# Editing a nanobody against a Myb-like domain

The target is a Myb-like domain-containing protein from rosids, and the sequence used here may be just one domain of it.

Target sequence: MARGRSMRAPRMRWTSSLHAQFVHAVELLGGHERATPKSVLELMDVKDLTLAHVKSHLQMFRAHKTTEKPAASPGN

The binder is a nanobody (VHH), with starting sequence: QVQLQESGGGLVQPGGSLRLSCAASGSSISGSIVGWYRQAPGKQREPVAISTPGGKTGYAEPVKGRFTISRDNAQNKVYLQMNSLKPEDTAVYYCWLHRIERDEYSWGQGTQVTVSS

The predicted pose of the binder on its target:
């Protein structure tokens, strides 16, 4: 039986290092529009990382990309 | 300020092998993600392989099983062993590095690989 908090699977903590690995995997697969959660998961090969973790993160990453480049970014 | 210098490119017959090297200077590659991109004539640049500080490696589908990336943190070098080369592998190959904590990217000037009879 799972022993997660409230009987749920552990949440994935997306550290800066883990996120960087994700970004490079996405780029390796042809960018966020071409990469699929399954292909990213397989390529990253991180212990305890699941398809659901990657799917959620990829959805957030894609959403961020489509809203990125508002005038709020001064060049950084 | 990381400078990258690729070497090892050349002309090779289909089925042959090449080993690319990338010497880094200006900072240690320890703690950085390193990798290789390539660009064929008339095509957009595409990633080939990555090596993470934690020892993971990843490969683009067209090169899986044929290419092997490795790194030598002590000598500050990155390598790409390319076996079973095909004409579609013809491209300029670029070494790159991402310093994670500084979110900085560095790129080499590229080395030409040509696979032809």
């Amino acid at each position: 039986m799972a022993r997660g908090r409230s009987m749920r699977a552990p949440r994935m903590r997306w550290t800066s290092s883990l996120h960087a690995q994700f970004v490079h995997a996405v780029e390796l697969l042809g960018g966020h529009e071409r990469a699929t959660p399954k292909s990213v998961l397989e390529l990253m090969d991180v212990k305890d990382l699941t398809l659901a973790h990657v799917k959620s993160h990829l959805q957030m990453f894609r959403a961020h990309k489509t809203t990125e480049k508002p005038a709020a970014s001064p060049g950084n | 300020q990381v400078q990258l210098q690729e070497s090892g490119g050349g002309l090779v017959q289909p089925g042959g092998s090449l080993r690319l090297s990338c010497a880094a200077s200006g900072s240690s590659i320890s703690g950085s993600i390193v990798g290789w991109y390539r660009q064929a004539p008339g095509k957009q640049r595409e990633p080939v392989a990555i090596s993470t500080p934690g020892g993971k490696t990843g490969y683009a589908e067209p090169v899986k099983g044929r290419f092997t990336i490795s790194r030598d943190n002590a000598q500050n070098k990155v390598y790409l062993q390319m076996n079973s080369l095909k004409p579609e592998d013809t491209a300029v190959y670029y070494c790159w590095l991402h310093r994670i904590e500084r979110d900085e990217y560095s790129w080499g000037q590229g080395t030409q690989v040509t696979v032809s009879s």

The starting site is a helical surface of the target bearing Ala20, Gln21, His24, Glu27 and Leu28, together with Asp45 in a nearby loop. Numbering is sequential along each chain and follows no antibody scheme. All structures and binding effects here are computed, and none is measured. Each round edits the best design so far, called the template.

## CDR1 and CDR2 across the target helix

Round 1 puts leucine in place of the binder's Ile50, a CDR2 residue lying against target His24 and Leu28. The variant's affinity is estimated to be close to the template's, so isoleucine stays. Leu50 keeps Leu28 and trades His24 for target Leu43, while the binder's Tyr37 loses a hydrogen bond to target Glu27. The two isomers probably suit this hydrophobic patch about equally.

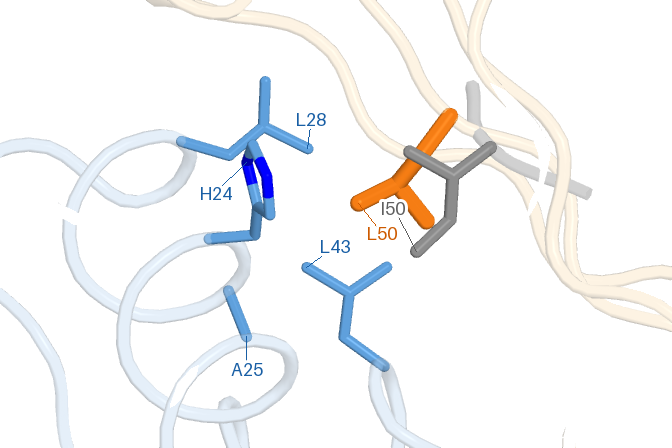
Leucine in place of Ile50 near target His24, Ala25, Leu28 and Leu43, with the old side chain gray, the new one orange and target residues blue. In every panel, a dashed line is a polar contact in that particular model; the description keeps to bonds found in a majority of the models.

Round 2 puts threonine in place of Ile33 in CDR1, which rests on target Ala20, Gln21 and His24. This binder is predicted to be a far stronger hit and becomes the template. Thr33 both touches Gln21 and hydrogen-bonds to it. The pose shifts, bringing the binder's Thr52 into a hydrogen bond with target Asp45 and its His98 against Gln21. A small hydroxyl-bearing side chain likely suits the glutamine's amide and lets the neighboring loops settle.

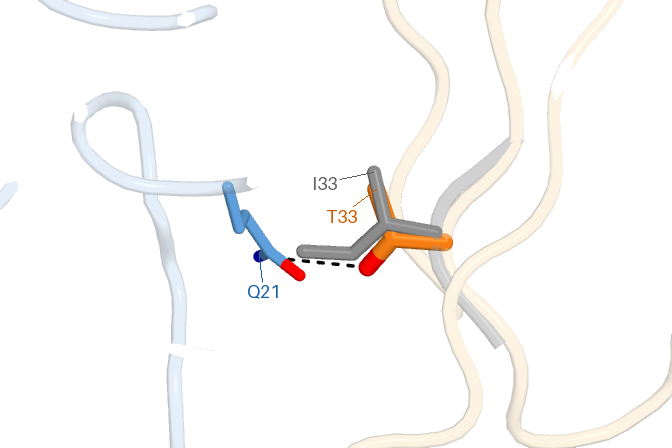
Threonine in place of Ile33 beside target Gln21, with the old binder laid onto the new pose.

Round 3 tries tryptophan in place of Thr52, the CDR2 residue that now touches and hydrogen-bonds to target Asp45. According to the structural model, the edit greatly decreases binding, and it is dropped. Trp52 lies against target Gln21, Ala25 and Leu28 instead, and the pose moves, separating the binder's Thr33 from Gln21 and its Ile50 from Leu43. The large ring seems to find room at the expense of both threonines' hydrogen bonds.

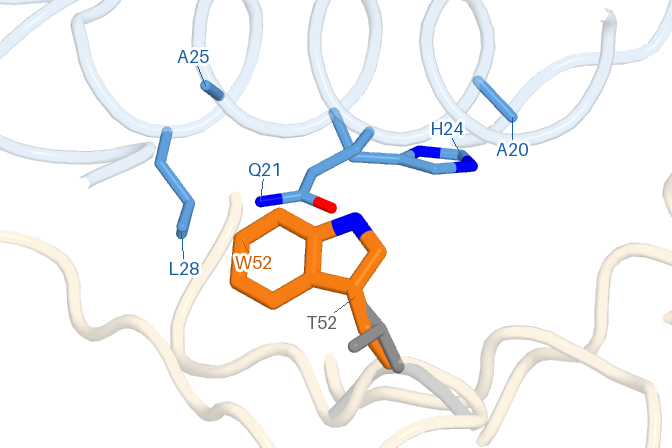
Tryptophan in place of Thr52 near target Gln21, Ala25 and Leu28, with the old binder laid onto the new pose.

## The helix face and the Asp45 loop

Round 4 places phenylalanine at the position of His98 in CDR3, which contacts target Ala20, Gln21 and His24. The predicted effect on binding is essentially null, and the template stands. Phe98 touches the same residues, while target His24 gains a backbone hydrogen bond from the binder's Ala49 and contact with Ile50. One ring apparently substitutes for another, suggesting that histidine's nitrogens contribute little here.

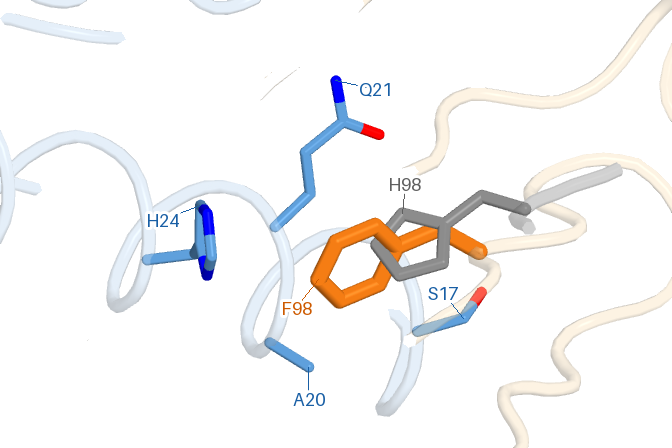
Phenylalanine in place of His98 near target Ser17, Ala20, Gln21 and His24.

Round 5 puts aspartate in place of Lys56, a CDR2 residue resting against target Asp45. The variant is modelled as a far worse binder and is set aside. No reliable pose emerges, so its contacts cannot be read. Charge repulsion is a plausible cause, since the edit turns a positive side chain negative near the target's Asp45 and Glu42.

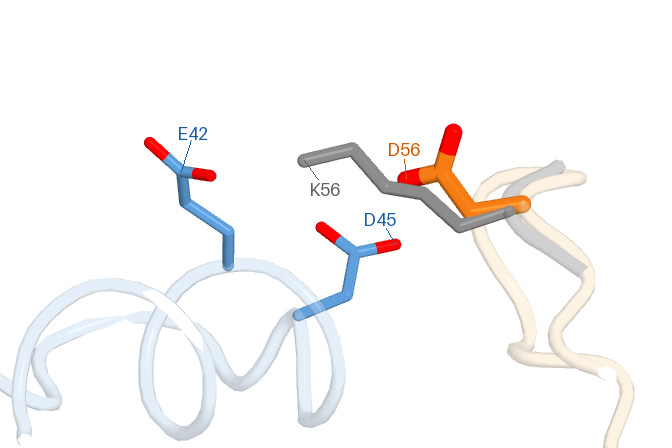
Aspartate in place of Lys56 near target Glu42 and Asp45, with the variant laid onto the earlier design's pose.

Round 6 puts leucine in place of the binder's His98, still lying against target Ala20, Gln21 and His24. Affinity is estimated to be higher than the template's, and Leu98 is carried forward. It keeps Ala20 and Gln21 but exchanges His24 for target Ser17, although the binder's Asp103 loses contact with target Thr15 and a hydrogen bond to the Ser16 backbone. Because phenylalanine brought no gain, the benefit probably comes from leucine's branched shape more than from hydrophobicity alone.

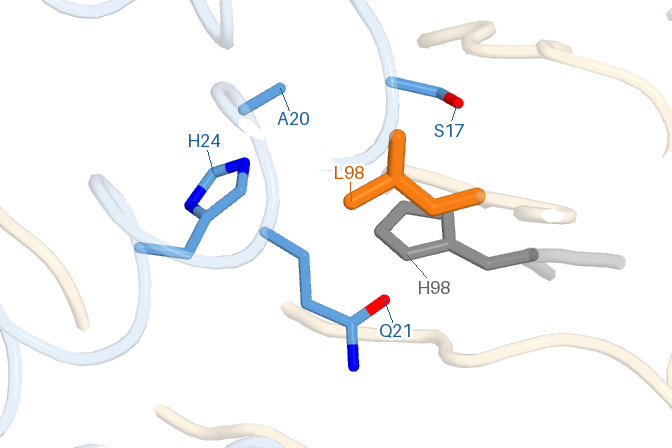
Leucine in place of His98 near target Ser17, Ala20, Gln21 and His24.

Round 7 combines phenylalanine in place of Ile50, lysine in place of Thr52 and phenylalanine in place of Tyr59, all in CDR2. In the template, Ile50 contacts target Leu28 and Leu43, Thr52 hydrogen-bonds to Asp45, and Tyr59 grazes Leu28. The variant is predicted to be a far weaker hit and is not kept. Its pose is too uncertain to interpret. Larger side chains at 50 and 52 may crowd the interface, but this round cannot separate the edits.

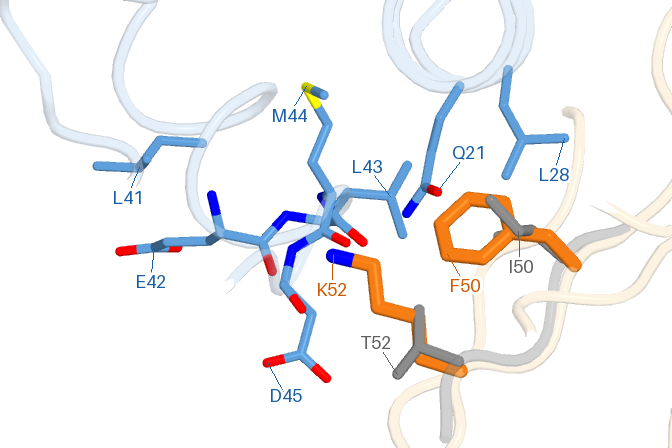
Lysine in place of Thr52 and phenylalanine in place of Ile50 near target Gln21, Leu28, Leu43 and Asp45, with the variant laid onto the earlier design's pose.

## CDR3 and CDR1 around Ser17 and Gln21

Round 8 tries tryptophan in place of Tyr105, a CDR3 residue that touches target Ala20 and hydrogen-bonds to His24. In the model, the edit decreases binding, so tyrosine stays. Trp105 lies against target Ser17 and Pro74, the latter in the C-terminal tail. The binder's Leu98 loses Ala20, although Pro47 and Asp103 pick up contacts with target His24 and Thr15. The bulkier ring may disturb how CDR3 sits on the helix.

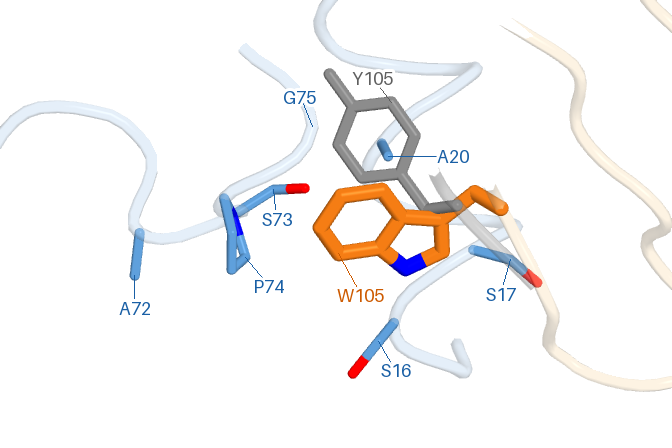
Tryptophan in place of Tyr105 near target Ser17, Ala20 and Pro74.

Round 9 puts asparagine in place of Asp103 in CDR3, which hydrogen-bonds to both the side chain and the backbone of target Ser17. The computed effect on binding is about neutral, and the template is unchanged. Asn103 keeps both kinds of bond and adds one to target Ser16. This position appears to need a short hydrogen-bonding side chain, with the negative charge optional.

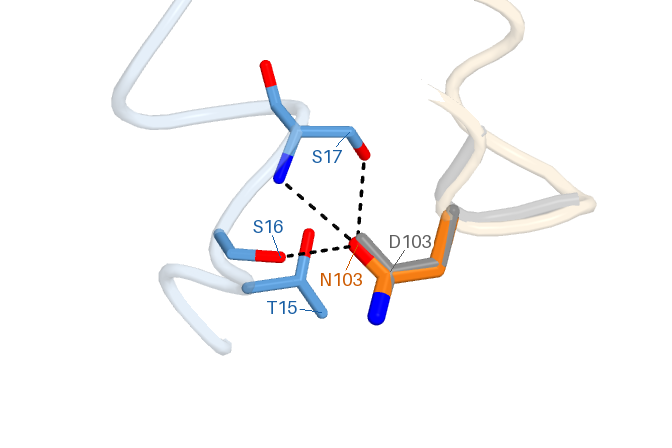
Asparagine in place of Asp103 near target Thr15, Ser16 and Ser17.

Round 10 puts leucine in place of the binder's Thr33, the hydrogen-bond partner of target Gln21. The variant is expected to be a much poorer binder, so threonine remains. Leu33 still touches Gln21 but cannot hydrogen-bond to it. The binder's Gly54 also loses a backbone hydrogen bond to target Asp45, and its Ile100 leaves Ser17 and Leu18. Together with the original isoleucine, this suggests that a larger nonpolar side chain fits poorly here.

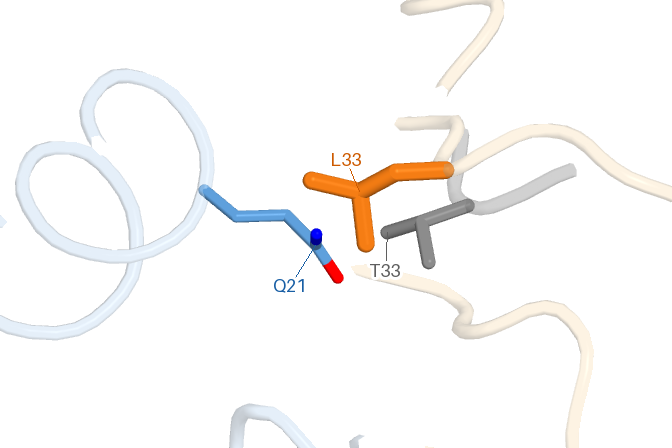
Leucine in place of Thr33 beside target Gln21.

Round 11 brings tyrosine in place of Thr33, glutamine in place of Leu98 and isoleucine in place of Tyr105. The binder's Thr33 hydrogen-bonds to target Gln21, Leu98 covers Ser17, Ala20 and Gln21, and Tyr105 meets Ala20 and His24. Estimated affinity is far below the template's, and none of the edits is kept. Tyr33 hydrogen-bonds to the backbone of target Met44 and Asp45, Gln98 bonds to Ser17 and Gln21, and Ile105 only brushes Ala20. New hydrogen bonds need not help, perhaps because polar groups must give up water to form them. No single edit can be blamed.

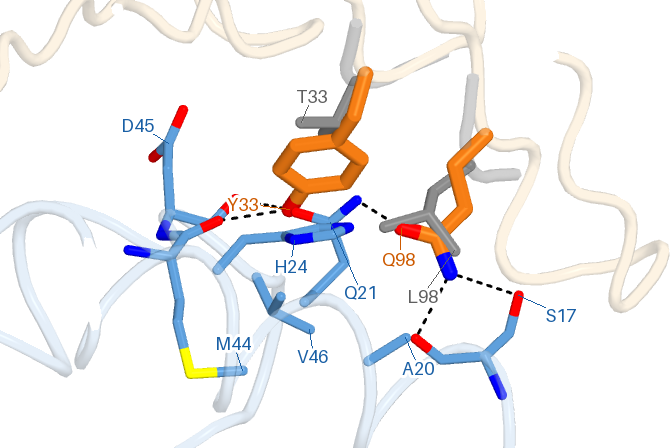
Glutamine in place of Leu98 and tyrosine in place of Thr33 near target Ser17, Gln21, Met44 and Asp45.

## The rim of the interface

Round 12 puts valine in place of Thr57, a CDR2 residue at the very edge of contact with target Leu43. The result is predicted to be a comparable hit, and the template stays. Val57 is just as marginal, so exchanging a hydroxyl for a methyl probably changes little that the target encounters.

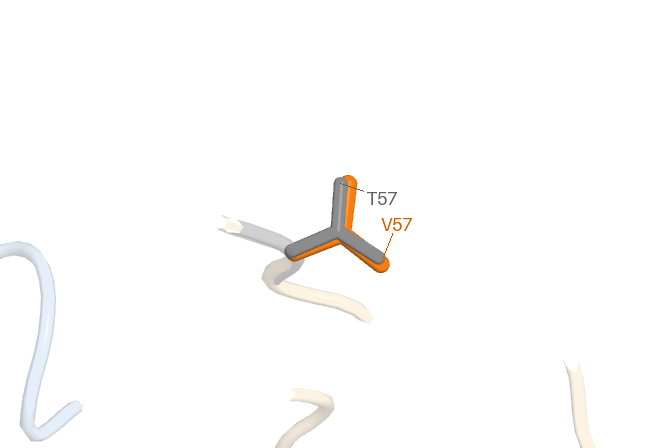
Valine in place of Thr57, with no target residue close enough to be drawn.

Round 13 combines tyrosine in place of Gly58 in CDR2 with serine in place of Arg99 and valine in place of Tyr105 in CDR3. Gly58 grazes target Leu28 and Leu43, Arg99 grazes Ser17, and Tyr105 contacts Ala20 and His24. The model has binding falling sharply, and the edits are discarded. With no dependable pose, the cause stays open, though a ring replacing glycine could strain the loop or clash.

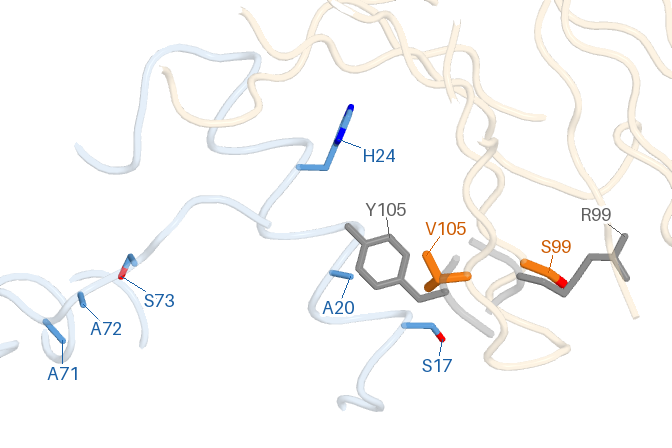
Valine in place of Tyr105 and serine in place of Arg99 near target Ser17, Ala20 and His24.

Round 14 tests phenylalanine in place of the binder's Tyr59, which only skims target Leu28, this time as a lone edit. Its predicted effect on binding is close to null, so tyrosine is retained. Phe59 skims Leu28 in the same way, suggesting that the hydroxyl is dispensable. The loss in round 7 therefore more likely involves position 50, position 52 or both.

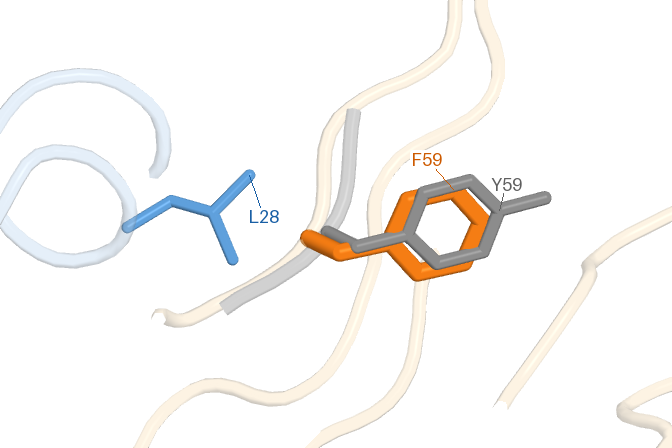
Phenylalanine in place of Tyr59 beside target Leu28.

## The two flanks, near Ser17 and Asp45

Round 15 puts leucine in place of the binder's Asp103, which hydrogen-bonds to target Ser17. The variant is computed to be a far worse binder and is dropped. Leu103 only rests on target Thr15, and the binder's Ile100 loses contact with Ser17. Leucine is near aspartate in size and asparagine was tolerated, so the missing hydrogen bonds are the likely cause.

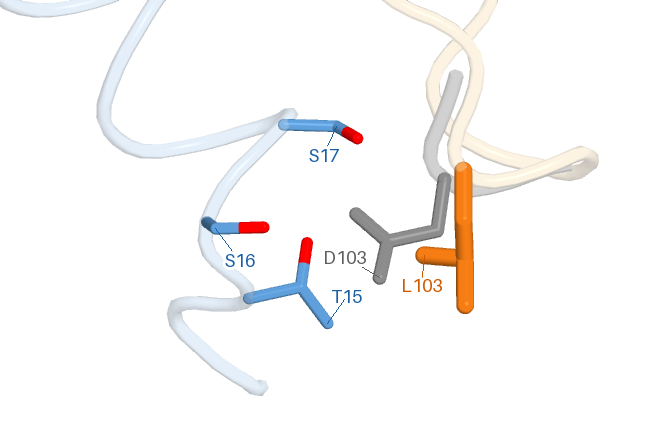
Leucine in place of Asp103 near target Thr15, Ser16 and Ser17.

Round 16 brings serine in place of Ile50, glutamate in place of Lys56 and tyrosine in place of Glu104. The binder's Ile50 contacts target Leu28 and Leu43, Lys56 touches Asp45 and hydrogen-bonds to the Glu42 backbone, and Glu104 in CDR3 grazes Ser17. Affinity is estimated to be far lower, leaving the template as it is. The model finds no convincing pose. An acid at 56 echoes round 5, and serine would give up hydrophobic contact, but neither effect is isolated.

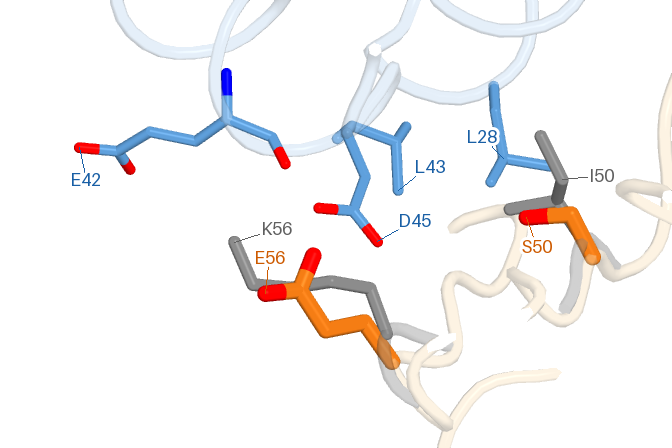
Serine in place of Ile50 and glutamate in place of Lys56 near target Leu28, Glu42, Leu43 and Asp45, with the variant laid onto the earlier design's pose.

Round 17 combines phenylalanine in place of Ile50, serine in place of Glu104 and phenylalanine in place of Tyr105. The old residues meet, respectively, target Leu28 and Leu43, the edge of Ser17, and Ala20 and His24. This binder is predicted to be a much weaker hit and is not adopted. Phe50 extends its contacts to target His24 and Ala25, Ser104 remains marginal, and Phe105 just brushes His24 without a hydrogen bond. These contacts do not clearly explain so large a loss.

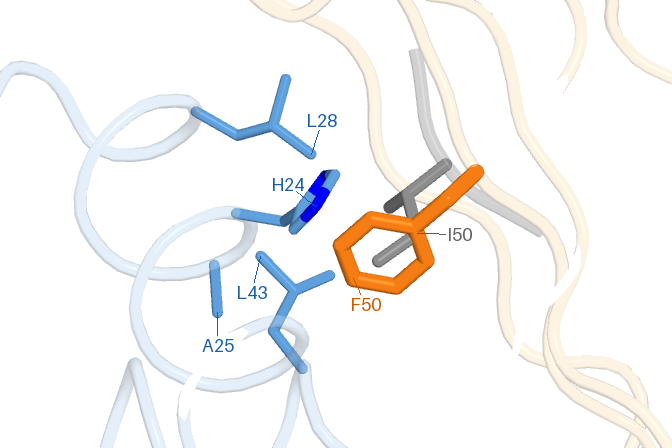
Phenylalanine in place of Ile50 near target His24, Ala25, Leu28 and Leu43.

Round 18 puts arginine in place of Gly54 in CDR2, with leucine in place of Ile100 and glutamate in place of Tyr105 in CDR3. Gly54's backbone hydrogen-bonds to target Asp45, Ile100 lies on Ser17, Leu18 and Gln21, and Tyr105 touches Ala20 and hydrogen-bonds to His24. According to the structural model, the combination increases binding, and it becomes the template.

Arg54 forms a salt bridge with Asp45, Leu100 trades Gln21 for target Val46, and Glu105 hardly reaches Ala20. Target His24 gains contact with the binder's Pro47 and a backbone hydrogen bond from Ala49, while Lys56 reaches target Leu43. The salt bridge and the new hydrophobic contact are both plausible contributors, but no edit can be credited alone. Tyr105's hydrogen bond appears dispensable in this setting.

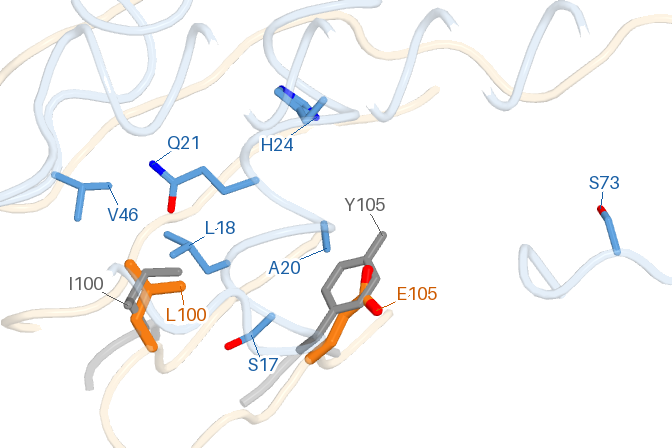
Leucine in place of Ile100 and glutamate in place of Tyr105 near target Ser17, Leu18, Ala20 and Val46.

## The interface as a whole

The best design overall comes from round 18 and differs from the start by Thr33, Arg54, Leu98, Leu100 and Glu105. It is predicted to bind far better than the starting nanobody, and its interface is modelled with confidence.

Final sequence: QVQLQESGGGLVQPGGSLRLSCAASGSSISGSTVGWYRQAPGKQREPVAISTPRGKTGYAEPVKGRFTISRDNAQNKVYLQMNSLKPEDTAVYYCWLLRLERDEESWGQGTQVTVSS

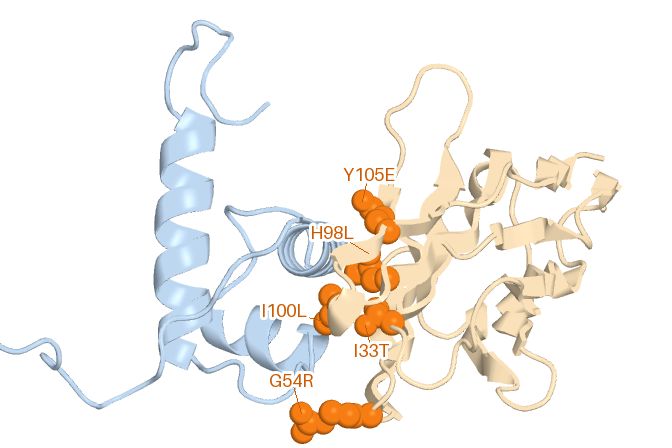
The whole final complex, with the target pale blue, the binder pale orange and the side chains that differ from the start shown as orange spheres.

The predictions favor short polar side chains at three binder positions: threonine at 33 for target Gln21, threonine at 52 for Asp45, and aspartate or asparagine at 103 for Ser16 and Ser17. Between these anchors they favor branched aliphatic residues, with leucine at 98 over Ala20 and Gln21, and isoleucine or leucine at 50 and 100, facing Leu28 and Leu43 on one side and Leu18 and Val46 on the other. The binder's Tyr37, Pro47, Ala49 and Trp96 complete the surface around target His24.

Near the target's acidic Asp45, the predictions favor positive charge, meaning lysine at 56 and possibly arginine at 54, which was tested only in combination. Conservative edits at binder positions 57 and 59 make little predicted difference. The choices to avoid are an acid at 56, tryptophan at 52 or 105, and nonpolar side chains that remove the hydrogen bonds at 33 or 103.